# A nanobody against ribosomal protein bL17

The starting design was a nanobody (VHH) seated across helices and strands of the large ribosomal subunit protein bL17. All structures and binding effects described here were predicted, not measured.

Target sequence: MRHRCKVPQLGLPADQRKALLRSLATQLILHGQITTTLAKAKAVRAEVDHIITLAKDGSLSARRQAMGYIYDKQLVHALFEGAQARYGNRNGGYTRVVRTLRRRGDNAPMAIIELM

Starting design: QVQLQESGGGLVQPGGSLRLSCAASGFTFSDYSMYWVRQAPEKGLEWVSTIYRNGDWTYYKDSVKGRFTVSRDNAKNTLYLQMNSLKPEDAAQYYCARHFPVEGEFTYRGQGTQVTVSS

Here is the predicted structure of the unmutated complex.
């Protein structure tokens, strides 16, 4: 069996996968929209939705959790300051994944993931 | 065709100001977050600032906070970078770009505009 799983484990050991997802989440929040493979976009969606849920909560505990995940401390502060204004009327669904053209060369499925 | 064209660079004294513009065409500008990057000689590309597609959130590299202001006019398909209190370390080729490619290369940036800071 060439492929053991369709869920995007990304073919990485758990610590490398976590580091990749933390980097993707940081980039998504920093830029608001990023282009990556479809598998990476799907894998990071839940992580970013969770971080935004923490930012809406706004408690010290939620802030510590977010700071333990997102490398950029000032980015976390900005997200927590703005989360209620941007997401207060939304319960879940803070990200959207839109498929795009496949990447040339390896024909990888690509997607834009964006903050709502 | 996606096209981005930067302008507004030039020679300025330390402490001076410049306003960069980025004219966008070939795509729905208001659907995309935009960002500024810069490249000094013999250095890699350095992220400078990001602005979300509706302009509600902006982010800056620490070294430019308080001095640079990113803005956009979606009706004119134009991105701006107001650079105040310029320092010699800000000298670089500046590029605007459409959403950050975590995979692949920068295929959606312009030719850049040169900012030179000298006394």
């Amino acid at each position: 069996m060439r492929h053991r799983c369709k869920v995007p484990q990304l073919g990485l050991p758990a610590d490398q996968r976590k580091a990749l997802l933390r980097s993707l989440a940081t980039q998504l929040i920093l830029h608001g929209q990023i282009t990556t493979t479809l598998a990476k976009a799907k894998a990071v969606r839940a992580e970013v939705d969770h971080i935004i849920t923490l930012a809406k909560d706004g408690s010290l505990s939620a802030r510590r959790q977010a700071m333990g995940y997102i490398y950029d401390k000032q980015l976390v502060h900005a997200l927590f300051e703005g989360a209620q204004a941007r997401y207060g009327n939304r319960n879940g669904g803070y990200t959207r994944v839109v498929r795009t053209l496949r990447r040339r060369g390896d024909n990888a499925p690509m997607a834009i993931i964006e903050l709502m | 065709q996606v096209q981005l064209q930067e302008s507004g660079g030039g020679l300025v004294q330390p402490g001076g100001s410049l306003r960069l513009s980025c004219a966008a065409s070939g795509f729905t500008f208001s659907d995309y977050s935009m960002y500024w990057v810069r490249q000094a000689p013999e250095k890699g590309l350095e992220w400078v600032s990001t602005i979300y597609r509706n302009g509600d959130w902006t982010y800056y590299k620490d070294s430019v906070k308080g001095r640079f202001t990113v803005s956009r006019d979606n009706a004119k398909n134009t991105l701006y970078l107001q650079m105040n209190s310029l320092k010699p370390e800000d000298a670089a080729q500046y590029y605007c770009a459409r959403h950050f490619p975590v995979e692949g290369e920068f295929t959606y940036r312009g030719q850049g505009t040169q900012v030179t800071v000298s006394s």

Residues are numbered sequentially along each chain, without an antibody numbering scheme. The binder's Y35, W47, T50, Y52 and F100 surrounded target H31. In CDR2, W57 and Y59 lay against target helices, while R53 and D56 formed salt bridges with target E114 and R86, respectively. CDR3 paired its backbone with the target strand at T35 and placed E103 between target K40 and R103.

Each variant carried mutations in the binder and was compared with the parent sequence, meaning the best design up to that point.

1. Y52I+W57G underperformed in silico. Y52 had hydrogen-bonded to the backbone of target I29 and packed against H31, G32, R86 and L115, while W57 covered target L79, G82 and R86. The variant could not be placed reliably, plausibly because removing two aromatic side chains sacrificed too much packing surface.

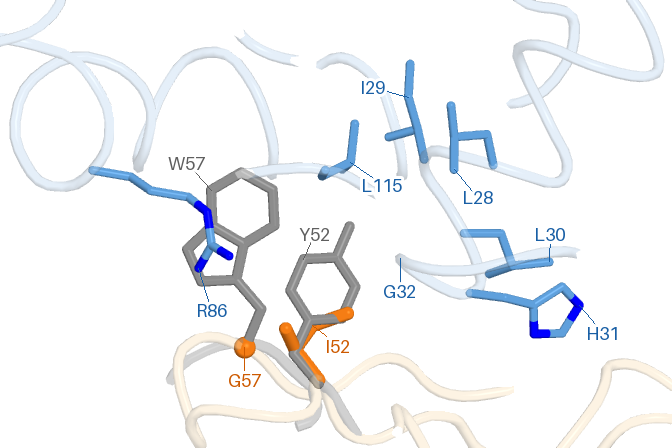
Y52I+W57G laid onto the parent's pose near target I29, H31 and R86, with old side chains gray, new ones orange and target residues blue. In every panel, a dashed line is a polar contact in that particular model; the text counts only contacts that most of the models share.

2. S33R+D56A was predicted to diminish binding sharply, and its orientation was uncertain. The small S33 had hydrogen-bonded to the backbone of target H31, where arginine probably lacked room. Alanine also removed the charge that had paired D56 with target R86.

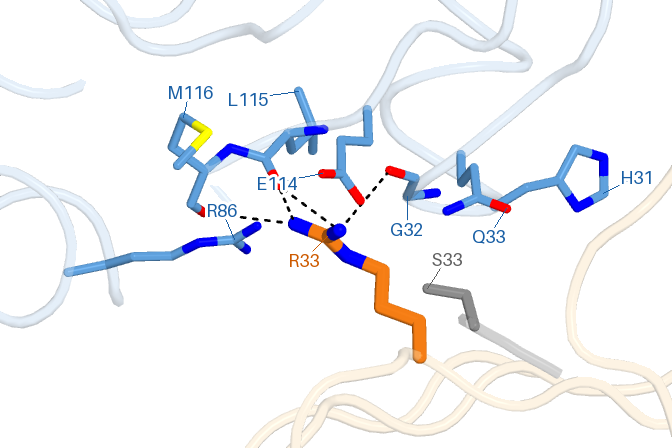
S33R beside target H31, G32 and Q33.

3. T50A+R53K was a much poorer predicted binder. T50 had hydrogen-bonded to target H31, and R53 to the backbone of target L115. No dependable model emerged. Lysine kept the positive charge, whereas alanine lacked the hydroxyl, making T50A the likelier cause.

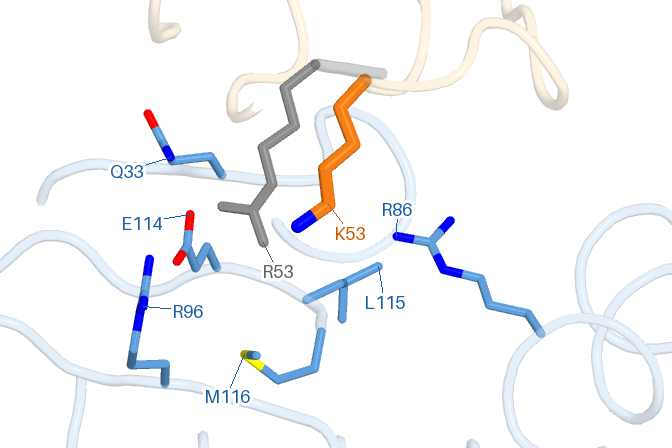
R53K near target R96, E114 and L115.

4. H99G+F100A left predicted binding about unchanged and was not adopted. H99 had packed against target Q33 and I112, F100 against target H31, and both had hydrogen-bonded to target T35. Neither replacement held a steady contact, and binder E103 lost its salt bridge to target R103. The contacts did not explain this tolerance.

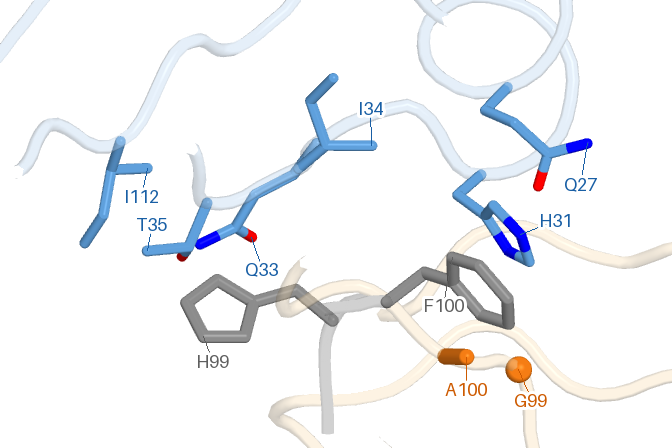
H99G+F100A near target H31, Q33, T35 and I112.

5. W57D+E103T was expected to be a far weaker binder and had no well-defined pose. Aspartate put a charge where tryptophan had covered the hydrophobic target L79, and threonine could not reproduce E103's salt bridges to target K40 and R103. Either change could have been costly.

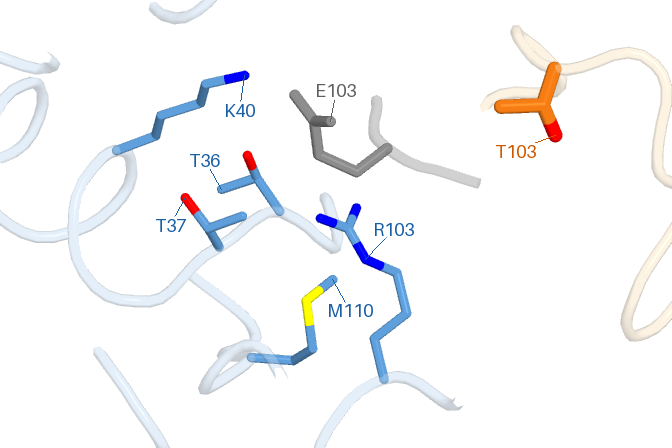
E103T laid onto the parent's pose near target K40 and R103.

6. Y32Q+E103Y underperformed badly in silico. Y32 had only grazed target Q33, whereas E103 had complemented two positive target side chains. Exchanging that acid for a bulky neutral ring seemed the greater liability, although the modelled complex was too uncertain to confirm it.

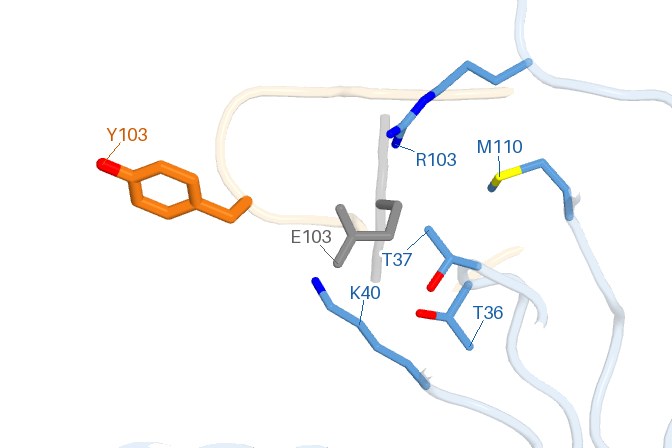
E103Y superimposed on the parent's pose beside target T36, K40 and R103.

7. Y52R+G104Y was predicted to weaken binding greatly, leaving no credible pose. Arginine may have been repelled by target R86, against which Y52 had packed. G104 had scarcely reached target R103, but replacing a flexible glycine with tyrosine could also have distorted CDR3.

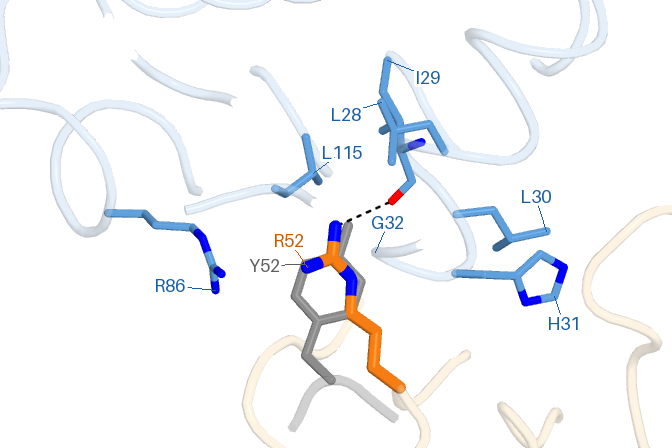
Y52R among target I29, H31, R86 and L115.

8. T50S+W57K gave a much poorer predicted binder with unresolved contacts. Serine retained the hydroxyl that T50 had offered target H31, but lost a methyl group available for packing. Lysine replaced W57's broad ring with a positive chain, probably a poor neighbor for target R86.

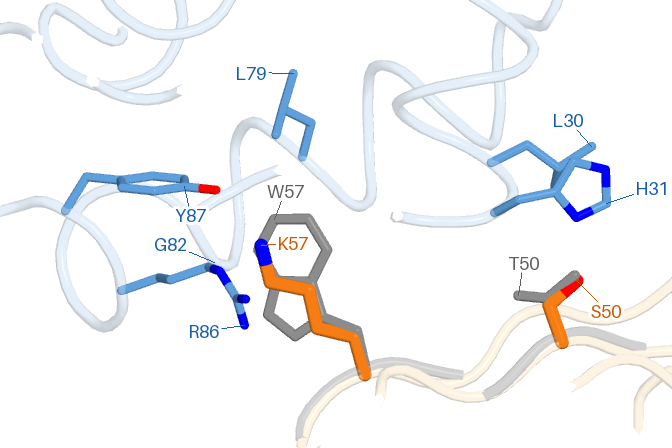
T50S+W57K laid onto the parent's pose near target H31, L79 and R86.

9. Y35R+W57Y was expected to bind far more weakly and could not be positioned with confidence. Y35 had packed against target H31, where a partly buried arginine might be unfavorable. Tyrosine kept position 57 aromatic but may have covered less of the target helix.

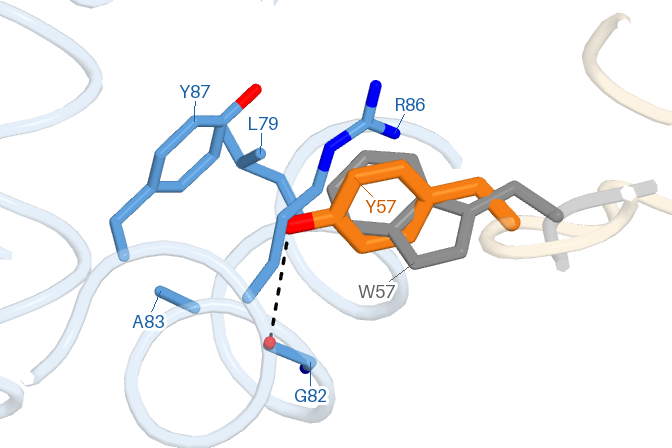
W57Y beside target L79, G82 and R86.

10. F100I+V102I underperformed by a wide margin in silico, with no reliable pose. Both original residues had made backbone hydrogen bonds to target T35, and V102 had fitted against target L24, Q27 and I34. Since variant 4 tolerated losing F100's ring, crowding at 102 was plausible, though a branched residue at 100 might also have interfered.

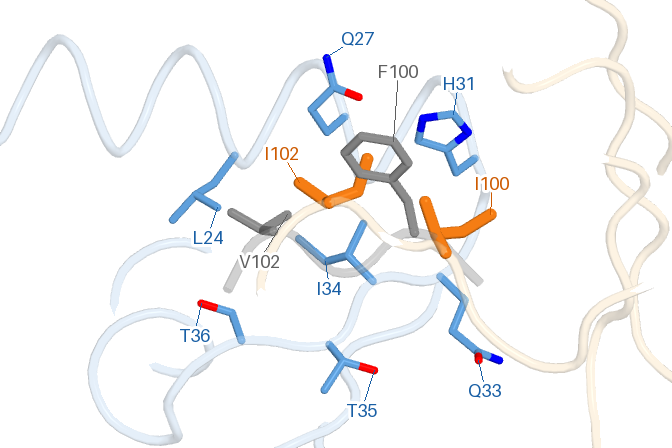
F100I+V102I near target L24, Q27, I34 and T35.

11. N54E+E103Y was predicted to diminish binding severely, and its placement remained unclear. N54 had made only marginal contact with target R86. As in variant 6, E103Y accompanied a peripheral mutation, reinforcing the inference that target K40 and R103 favored an acidic partner.

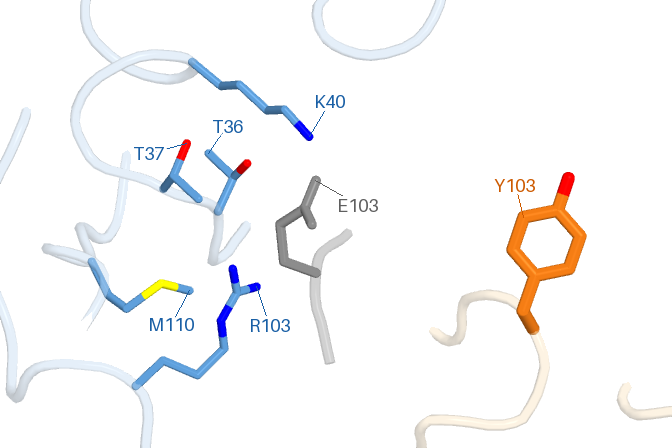
E103Y overlaid on the parent's pose near target T37, K40 and R103.

12. S33T+G104A was a far poorer predicted binder. Each mutation added just one methyl group, yet no trustworthy pose resulted. Either S33's close approach to the backbone of target H31 left no spare room, or the loop near target R103 may have needed glycine's flexibility.

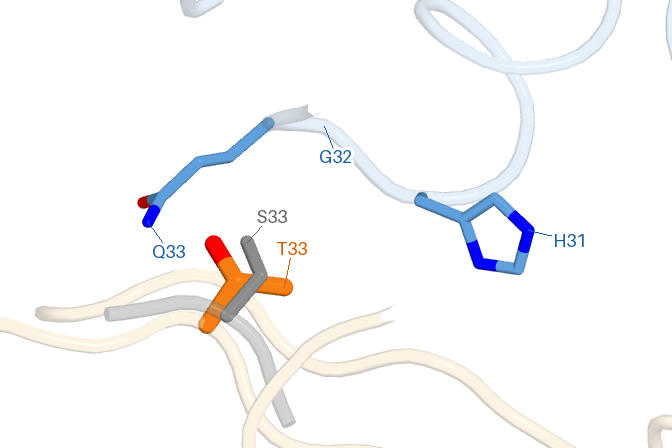
S33T beside target H31, G32 and Q33.

13. Y52R+R53K was predicted to weaken binding substantially and yielded no settled interface. Lysine could in principle preserve R53's salt bridge to target E114. Suspicion therefore fell more on Y52R, which again replaced a well-packed ring with a positive charge near target R86.

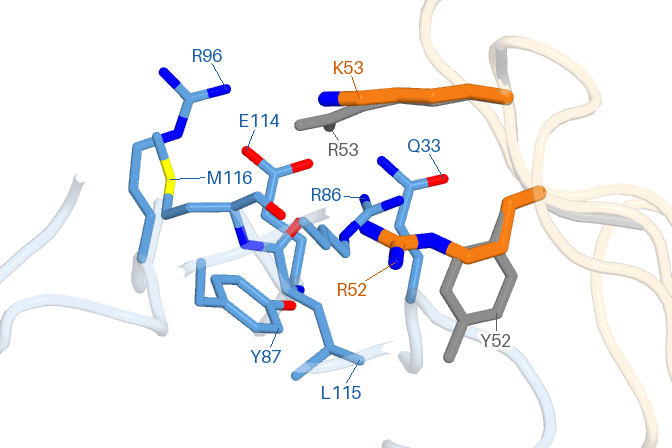
Y52R+R53K laid onto the parent's pose near target R86, R96 and E114.

14. R53K+H99N far outperformed the parent sequence in silico and replaced it. K53 kept the salt bridge to target E114 and stayed near the like-charged R96, but lost the hydrogen bond to L115. N99 only brushed target T35 and I112, which histidine had engaged. Binder V102 exchanged target Q27 for T36, and binder Y59 lost target A78. These contacts did not account for the gain. R53K had also appeared in variants 3 and 13, so the accompanying mutation evidently mattered.

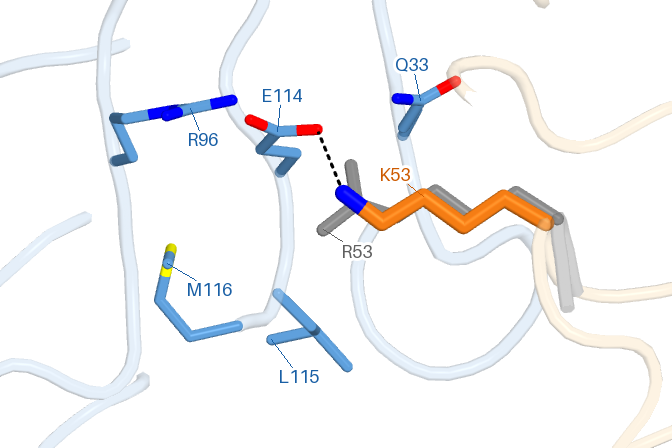
R53K beside target R96, E114 and L115.

15. Y35T+P101D was predicted to boost binding, and both mutations were carried forward. In the parent, Y35 had packed against target H31 and hydrogen-bonded to the backbones of H31 and Q33; threonine hardly reached H31. However, D101 packed against target T35, which proline had only skimmed. Binder N99 gained contact with target Q33 and a hydrogen bond to target T35, and V102 regained target Q27. A better-seated CDR3 may have outweighed the lost tyrosine contacts.

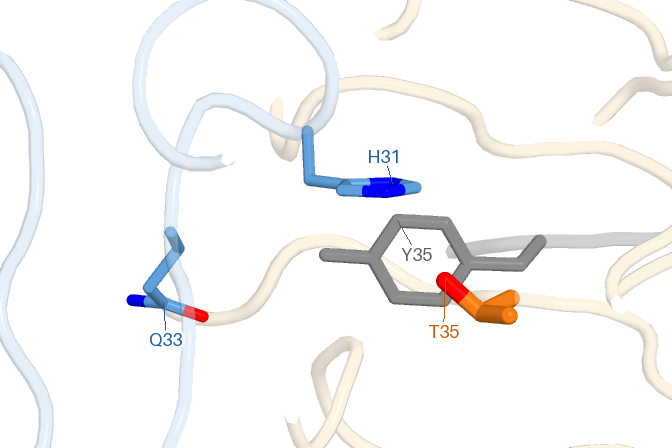
Y35T near target H31 and Q33.

16. S33L+T35Y was expected to be a much weaker binder and lacked a convincing pose. S33 had hydrogen-bonded to the backbones of target H31 and Q33, which leucine's larger, nonpolar side chain could not do. Earlier parents had accommodated tyrosine at binder position 35, so S33L was the likelier cause.

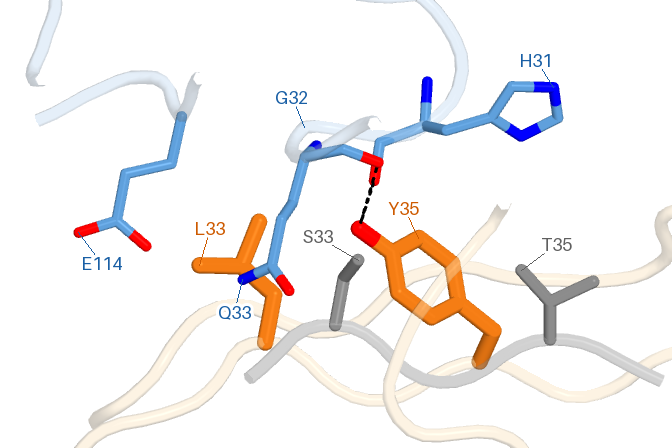
S33L+T35Y near target H31, G32 and Q33.

17. D31Q+E103W was a poorer predicted binder. Q31 preserved the backbone hydrogen bond to target Q33. W103 merely grazed target T36, giving up glutamate's hydrogen bond there and its salt bridges to K40 and R103. Binder N99 and V102 also lost contacts. New interactions, including a salt bridge from binder E105 to target R103, apparently did not compensate.

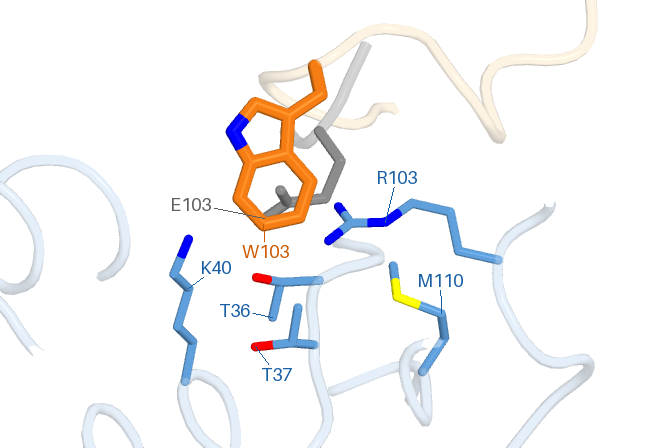
E103W beside target T36, K40 and R103.

18. Y59V+N99K underperformed heavily in silico. Valine retained little of Y59's packing against target L30 and L75. K99 lay against target H31, abandoning asparagine's contacts with Q33 and T35, while binder W47 lost its packing on H31 and T50 its hydrogen bond there. The long lysine may have disturbed that cluster.

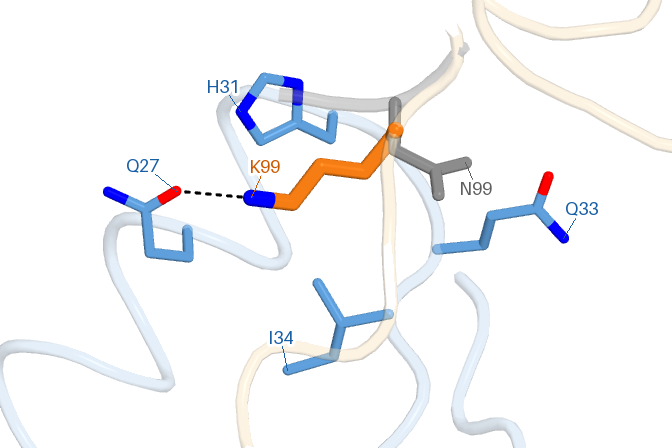
N99K near target H31 and Q33, with the parent laid onto the variant's pose.

19. F100Y+T107A performed about as well as the parent sequence in silico and was not retained. Y100 kept both the packing against target H31 and the backbone hydrogen bond to target T35, suggesting room for the added hydroxyl. Position 107 made no consistent contact before or after.

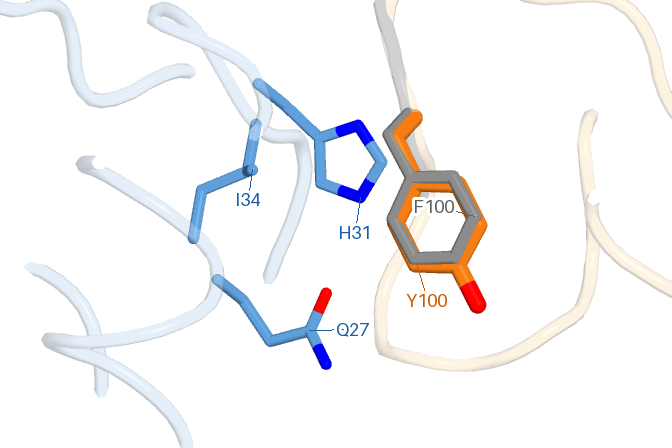
F100Y near target Q27, H31 and I34.

The best design was variant 15, which carried Y35T+R53K+H99N+P101D and was a far better predicted binder than the starting design.

Final design: QVQLQESGGGLVQPGGSLRLSCAASGFTFSDYSMTWVRQAPEKGLEWVSTIYKNGDWTYYKDSVKGRFTVSRDNAKNTLYLQMNSLKPEDAAQYYCARNFDVEGEFTYRGQGTQVTVSS

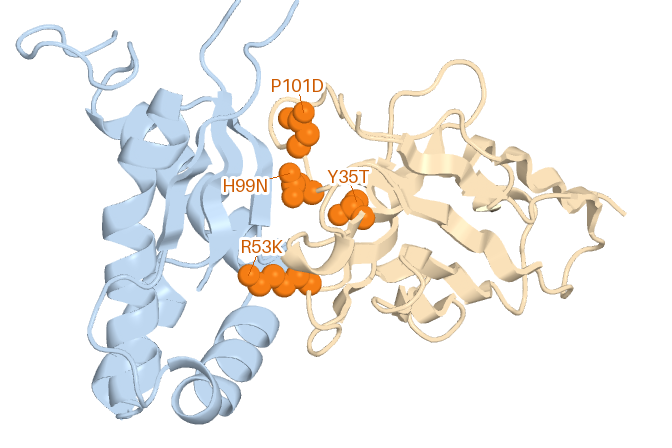
The final complex, with the target pale blue, the binder pale orange and side chains that differ from the start as orange spheres.

The predictions favored a binder that enclosed target H31 with aromatic W47 and Y52 and small, hydrogen-bonding S33 and T50. Large aromatics at binder positions 57 and 59 covered the target's helical leucines. CDR3 paired its backbone with target T35, with a compact hydrophobic V102 alongside. Charges were matched: binder K53 with target E114, binder D56 with target R86, and binder E103 with target K40 and R103. The binder combinations K53 with N99 and T35 with D101 were favored as pairs, while position 100 accepted some variation.

Because every variant changed two residues, individual preferences remained inferences. Within that limit, the predictions argued against enlarging binder S33, V102 or G104, replacing the aromatics at 52, 57 and 59, putting long positive side chains at 35 or 99, and giving up the glutamate at 103.